The target is an EfeO-type cupredoxin-like domain-containing protein from a Rhodospirillaceae bacterium.

Target sequence: MKFLLQSSVVCGFMAFFLASQTPVIAQTDPAVRILTVSIEMRKVVGKRTVRVTQGDRVQLNWQTDEKVELHLHGIDQKTVVLPGAGGTMRFTAEATGRFPVTSHGFGKKAGHHHGPGALMYVEVYPK

Starting minibinder: QYDDDDDYDSAQAFARRNYARAYPGLDLDNLADLRRQTDAELRALGLERRYDEDGYEYFRFPDGGILFV

Predicted complex (target, then binder):
């Protein structure tokens, strides 16, 4: 009298798991553009134009030698940038165009004074 | 603000590279002509004059493009 019961049912299901695990061809991940922009003596160091492509996820890592509030016009990102700690803007470049970054004052005037002119531009190129 | 020849030339260069082919009837070589046109004239071309919260003038293109000059 033996209990040779039925441990043998398992084989049918493993094939389905393997077939269902074919990786879906992932679309290319959106490009993540991480860019550092330094402000020294109230001017952007180096290139004053950042160029990205429509659809890019963009992160601007700001550095400064004195407190400044920045406004990226048209995309409408505002950020306070502190010496040492820096500041960050994150956005998806949805519209093509040319977008100025201006200051809302430096040092004690940060956030209380609208500075004239653009410190730099973000240009978003069509795909 | 008087290194601003970069700003003008860069805006015009951007518009030539990216919008001239799409909008051949516009004089993108002279962005001042865009600023002189009435809102009705701009709309007839499919463009819209707008101002941001700080009063900066820009032009919105039919594909959603945004040009600050």
């Amino acid at each position: 009298m033996k209990f040779l019961l039925q441990s043998s049912v398992v084989c049918g299901f493993m094939a389905f798991f393997l077939a269902s695990q074919t990786p879906v061809i992932a679309q290319t991940d959106p490009a993540v553009r991480i860019l550092t922009v330094s402000i020294e003596m109230r001017k952007v160091v180096g290139k004053r134009t950042v160029r990205v492509t429509q659809g890019d996820r963009v992160q601007l890592n700001w550095q400064t030698d004195e407190k400044v509030e920045l406004h990226l016009h048209g995309i409408d990102q505002k950020t306070v940038v502190l010496p040492g700690a820096g500041g960050t803007m994150r956005f998806t470049a949805e519209a093509t165009g040319r977008f100025p970054v201006t200051s809302h004052g430096f040092g004690k005037k940060a956030g209380h004074h609208h500075g004239p002119g653009a410190l730099m531009y973000v240009e978003v190129y069509p795909k | 603000q008087y290194d601003d020849d970069d700003d003008y030339d860069s805006a015009q260069a951007f518009a030539r590279r990216n919008y001239a082919r799409a909008y051949p009837g516009l004089d993108l070589d002279n962005l001042a002509d865009l600023r002189r046109q009435t809102d009705a004239e701009l709309r007839a071309l499919g463009l819209e004059r707008r101002y941001d919260e700080d009063g900066y003038e820009y032009f919105r293109f039919p594909d959603g493009g945004i040009l600050f000059v």

Nothing here was measured: all structures and binding outcomes are a model's predictions.

## Step 1: Positions 3 and 68

Problem: What is the expected outcome of the binder substitutions D3->E + F68->P?

Solution: Probably much weaker binding, with no reliable pose. Binder F68 rests against target H73, G74, F99 and P100 and makes a backbone hydrogen bond with target R98. Proline lacks both the aromatic ring and the backbone NH, a plausible cause. The starting design remains the template, the best so far.

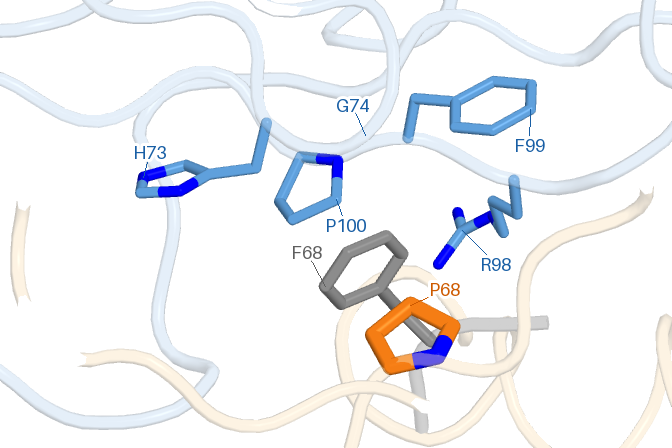
F68->P beside target H73, R98 and F99, with the old side chain gray, the new one orange and target residues blue. Dashes in these pictures mark polar contacts in a single prediction; the description keeps to bonds found in a majority of the models.

## Step 2: Three loop positions

Problem: What would you expect from D3->S + E53->L + F68->M?

Solution: Expect far weaker binding. Leucine loses the salt bridge to target K78, while methionine gives up target G74, R98 and F99, perhaps because a flexible chain replaces a flat ring poorly.

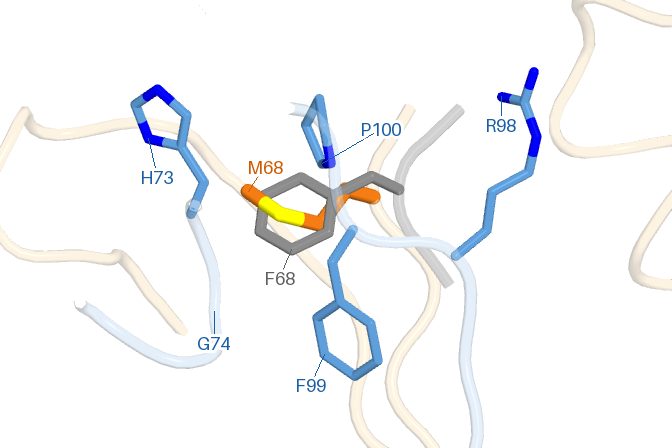
F68->M beside target H73, F99 and P100.

## Step 3: Helix and strands

Problem: Up, down or flat: where does S10->A + Y56->F + I66->S send binding?

Solution: Up, in the prediction, making this the template. Binder F56 still meets target H73 and T102 without its hydroxyl, and binder S66 keeps the backbone pairing with target T96 and R98. Binder D7 gains a salt bridge to target R48, though no single substitution can be credited.

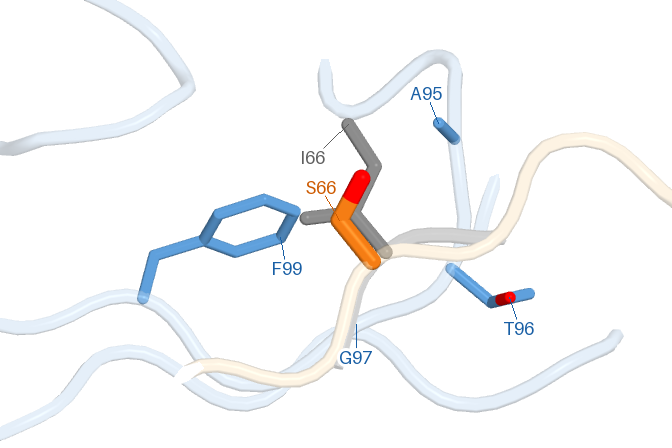
I66->S beside target T96 and F99.

## Step 4: Positions 14, 52 and 66

Problem: Is binding gained or reduced with F14->V + D52->H + S66->D?

Solution: Greatly reduced, the model predicts, and the pose is uncertain. Binder F14 reaches from the first helix to target G97, R98 and E123 through Y125. Valine may be too short for that, though either accompanying substitution could contribute.

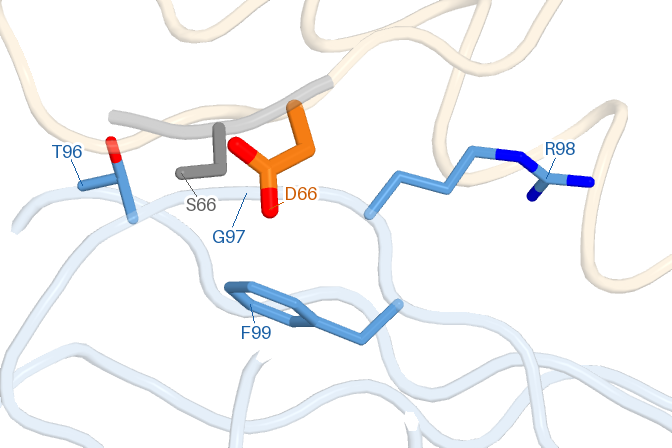
S66->D laid onto the template's pose, near target T96, R98 and F99.

## Step 5: Along the first helix

Problem: Does A11->H + F14->V + N18->D raise, lower or preserve binding?

Solution: It sharply lowers predicted binding. The binder shifts, and none of the three positions holds a contact. Losing binder F14 and N18 around target Y125 probably unseats the helix.

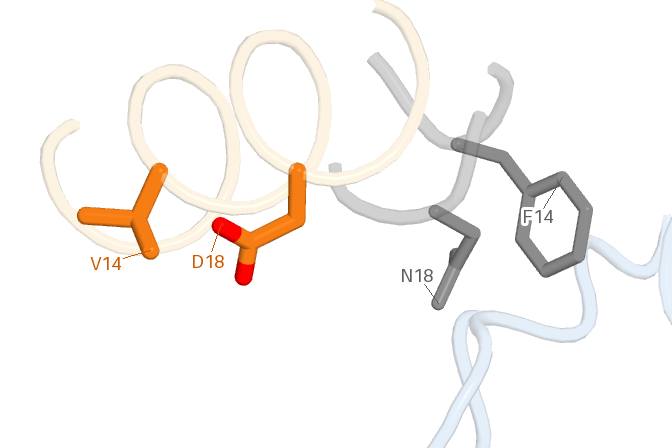
F14->V + N18->D, with the old binder laid onto the new pose.

## Step 6: Positions 32, 38 and 66

Problem: Could A32->R + T38->S + S66->I give a tighter hold?

Solution: Yes, a tighter predicted hold, and a new template. Binder positions 32 and 38 make no lasting contact, and the restored isoleucine has the same partners as serine. It may better suit a strand lying against target F99, but the contacts do not explain the gain.

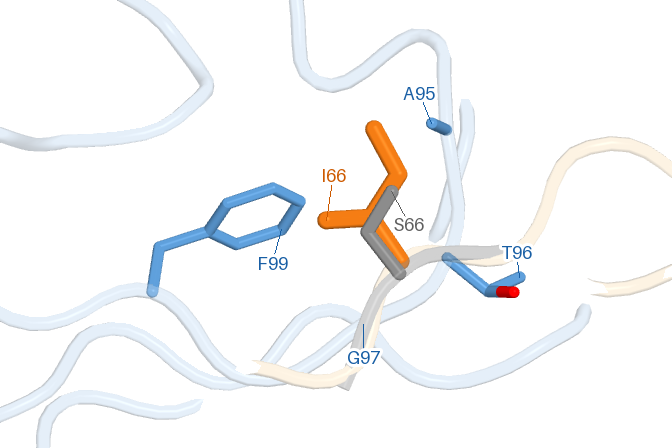
S66->I beside target T96 and F99.

## Step 7: Positions 17, 19 and 52

Problem: What is the expected outcome of R17->F + Y19->F + D52->E?

Solution: Probably greatly diminished binding. Binder F17 still touches target Y125, and glutamate adds a hydrogen bond to target G74. Binder F19, however, lacks the hydroxyl for bonding to target T96, which may explain part of the drop.

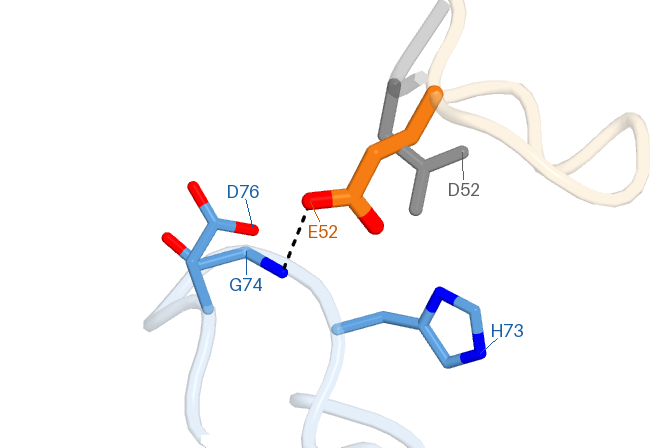
D52->E beside target H73, G74 and D76.

## Step 8: Positions 11, 17 and 52

Problem: What would you expect from A11->V + R17->G + D52->E?

Solution: Expect much weaker binding, despite valine's new packing against target R98. Glycine abandons target Y125 and may loosen the helix. D52->E is also suspect, since both variants carrying it fare badly.

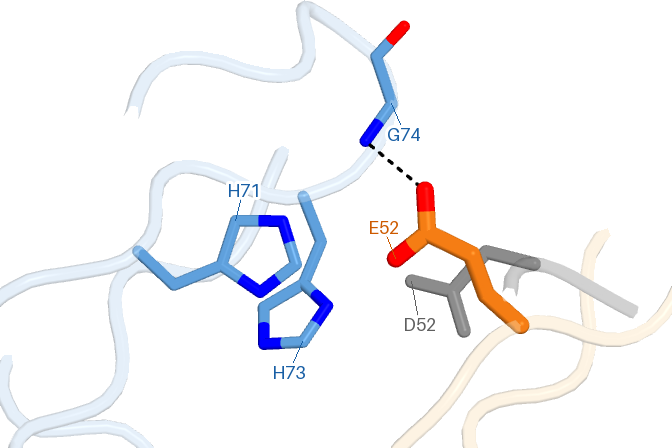
D52->E beside target H71, H73 and G74.

## Step 9: Positions 11, 66 and 68

Problem: Does binding go up, down or stay flat with A11->S + I66->V + F68->Y?

Solution: Down, by prediction. Serine gains a hydrogen bond to target R98, tyrosine gains one to target G74, and valine keeps the strand pairing. The contacts leave this decline unexplained.

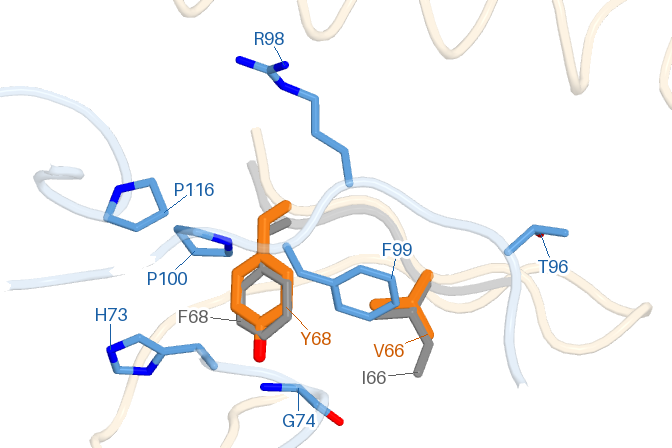
F68->Y + I66->V beside target G74, T96, R98 and F99.

## Step 10: Positions 10, 14 and 54

Problem: Is binding gained or reduced with A10->L + F14->Y + D54->K?

Solution: Predicted binding is heavily reduced. The binder moves, position 14 loses all its packing, and lysine drops the hydrogen bond to target H71. The larger helix side chains may not fit the original arrangement.

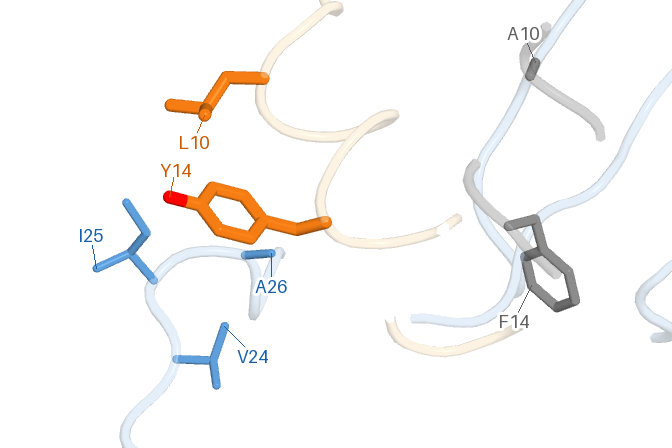
F14->Y + A10->L, with the old binder laid onto the new pose near target V24, I25 and A26.

## Step 11: Positions 7, 19 and 56

Problem: Does D7->K + Y19->R + F56->T raise, lower or preserve binding?

Solution: It lowers modelled binding severely, and the pose changes. Reversing the charge at binder position 7 breaks the salt bridge to target R48. Arginine loses the bond to target T96, and the small threonine only grazes target H73.

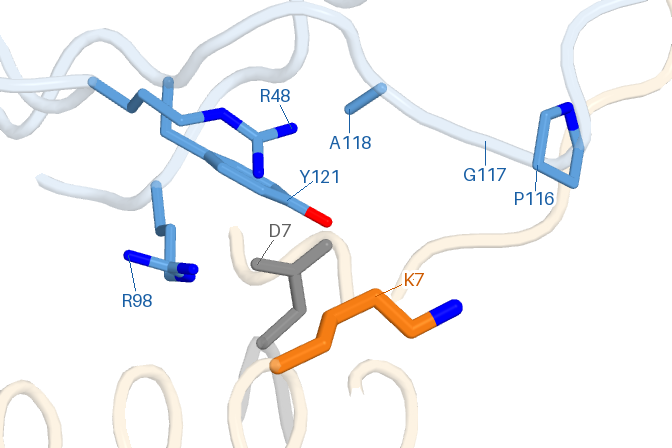
D7->K with target R48, R98 and Y121.

## Step 12: Positions 7, 56 and 66

Problem: Could D7->Q + F56->N + I66->F tighten the hold?

Solution: No, the predicted hold is far looser. Neutral glutamine cannot form the salt bridge, and asparagine loses the ring's packing. As the binder shifts, backbone bonds from its position 66 to target T96 and from 68 to target R98 disappear, suggesting disturbed strand pairing.

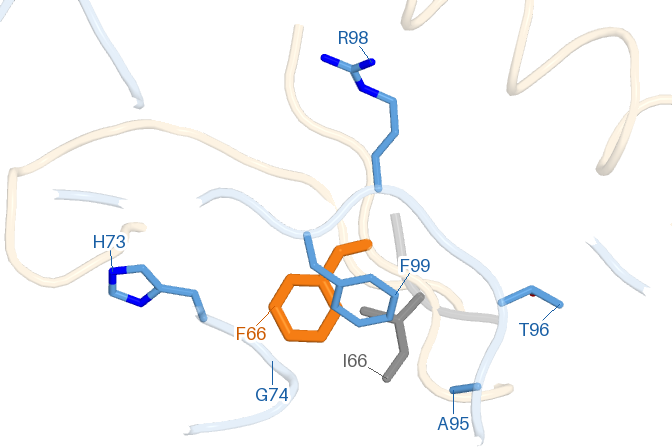
I66->F beside target T96, R98 and F99.

## Step 13: Positions 57 and 68

Problem: What is the expected outcome of E57->M + F68->Y?

Solution: Probably improved binding, and this becomes the template. Tyrosine keeps the ring contacts, adds packing against target R98 and hydrogen-bonds to the backbone of target G74. That seems the likelier cause, since methionine makes no lasting contact. Still, F68->Y also appears in the weaker step 9 variant, so the accompanying substitutions matter.

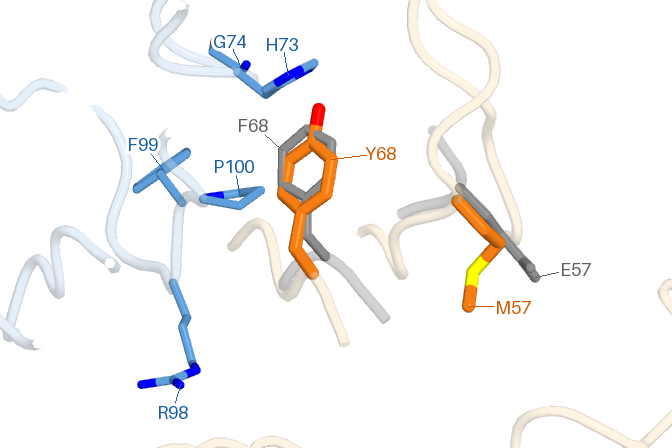
F68->Y + E57->M with target H73, G74, R98 and F99.

## Step 14: Three strand positions

Problem: What would you expect from F56->Y + G64->L + L67->W?

Solution: Expect far weaker binding. Binder Y56 keeps the same partners and L64 adds hydrogen bonds to target T96, but binder positions 67 and 68 both lose packing against target R98. Tryptophan may be too bulky here.

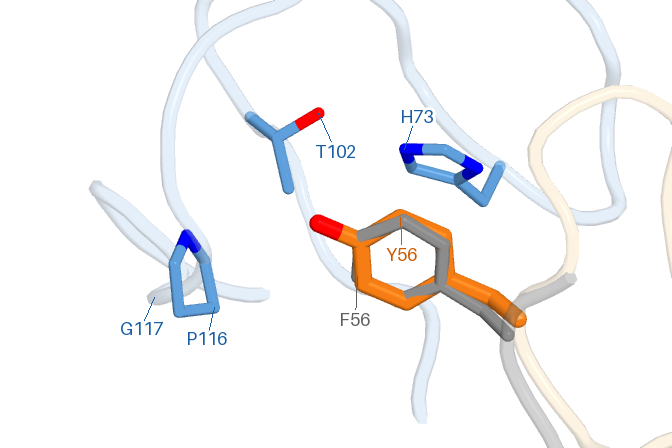
F56->Y beside target H73 and T102.

## Step 15: Two tyrosines

Problem: Up, down or flat: how does Y19->S + Y68->D affect binding?

Solution: Far down, says the model, which finds no dependable pose. Binder Y19 packs and hydrogen-bonds at target T96, as binder Y68 does at target G74. Short polar replacements probably cannot do both jobs.

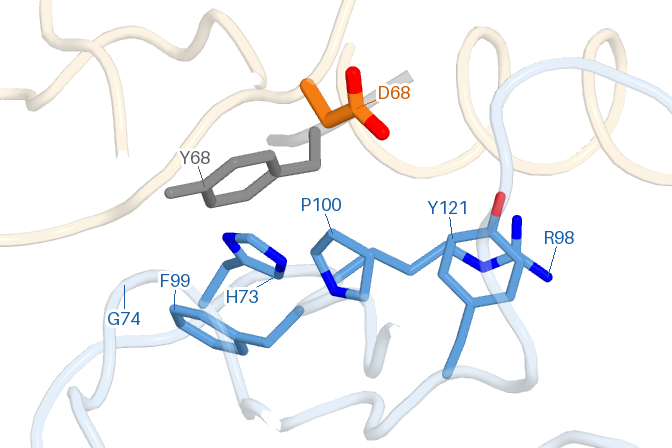
Y68->D with target H73, G74, R98 and F99.

## Step 16: Positions 19 and 69

Problem: Is binding gained or reduced with Y19->F + V69->Q?

Solution: Reduced, in the prediction. Without its hydroxyl, binder residue 19 merely brushes target T96 and G97. A new bond from the glutamine's backbone to target Y121 apparently cannot offset the lost hydrogen bonds.

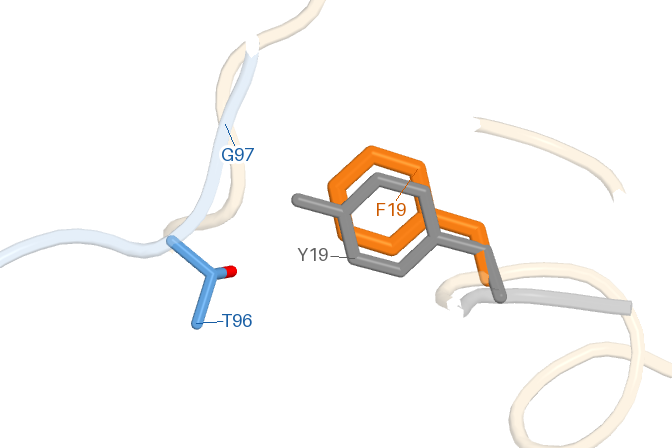
Y19->F beside target T96 and G97.

## Step 17: Positions 5 and 18

Problem: Does D5->W + N18->K raise, lower or preserve binding?

Solution: It greatly lowers computed binding. Tryptophan finds no partner, while lysine keeps target P126 but loses target Y125. The pose shifts and binder D7 parts from target R48 and Y121, suggesting that the whole helix is displaced.

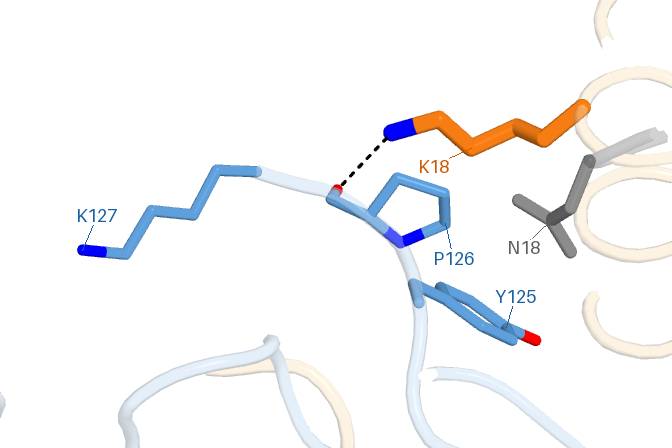
N18->K beside target Y125, P126 and K127.

## Step 18: Helix and terminus

Problem: Could Y19->N + V69->F give a tighter hold?

Solution: No, a looser one is predicted. Asparagine is polar but apparently too short to reach target T96 and G97. The backbone of binder F69 bonds to target Y121, but binder Y68 loses its bond to target G74.

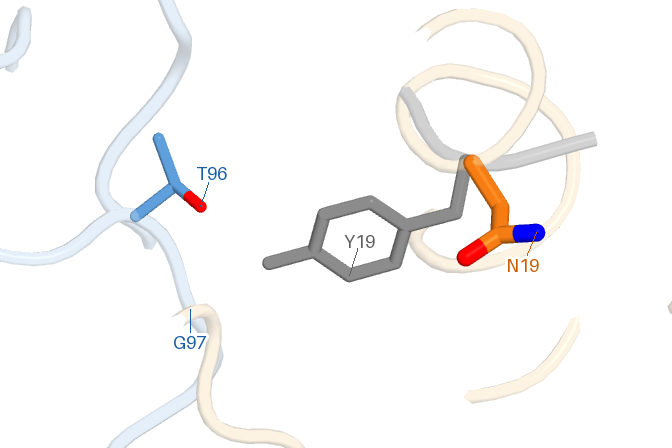
Y19->N with target T96 and G97.

## Step 19: Positions 10, 11 and 54

Problem: What is the expected outcome of A10->Q + A11->Y + D54->T?

Solution: Probably much diminished binding, with no convincing pose. Both alanines lie near target R98, where larger residues may crowd the interface. Replacing the aspartate may also cost its hydrogen bond to target H71.

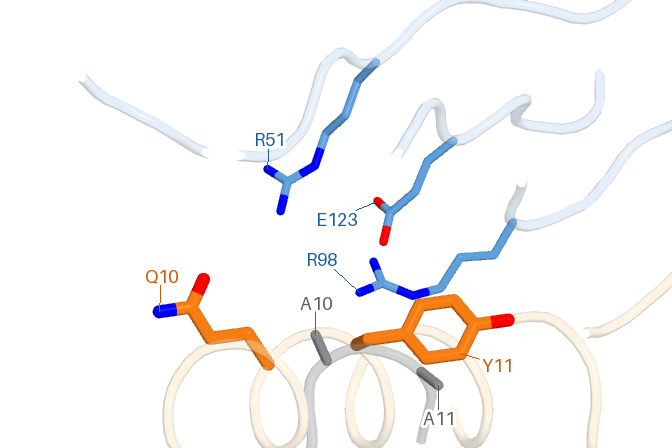
A11->Y + A10->Q laid onto the template's pose, near target R51, R98 and E123.

## What this target wants

The best design is the step 13 template, predicted to bind far better than the start. It carries S10->A + A32->R + T38->S + Y56->F + E57->M + F68->Y.

Final sequence: QYDDDDDYDAAQAFARRNYARAYPGLDLDNLRDLRRQSDAELRALGLERRYDEDGFMYFRFPDGGILYV

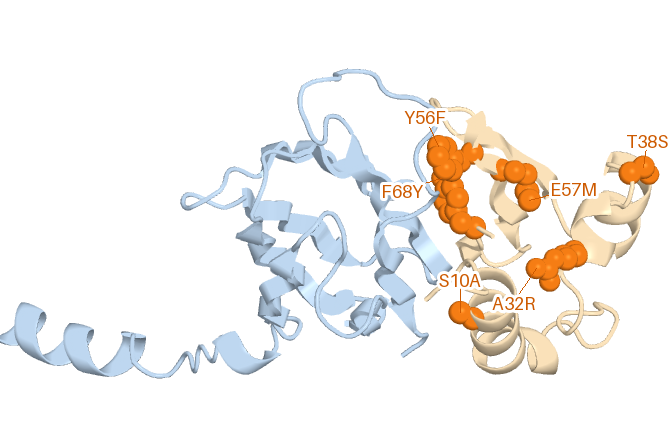
The final complex, with the target pale blue, the binder pale orange and side chains that differ from the start as orange spheres.

The predictions favor a binder whose backbone pairs with target T96 and R98, with binder I66 against target F99 and binder L67 against target R98. They favor aromatic rings at four binder positions: phenylalanines at 14 and 56 for packing, and tyrosines at 19 and 68 that also hydrogen-bond to target T96 and G74, respectively.

Around these, the favored binder keeps an acidic D7 for target R48, R17 and N18 against target Y125, aspartates at 52 and 54 for target H73 and H71, and small residues at 10 and 11.

Because substitutions always come in groups here, each preference is an inference. Together, the predictions argue against removing those rings, dropping the hydroxyl at binder position 19, placing lysine at 7, 18 or 54, or adding bulk at 10, 11, 66 or 67.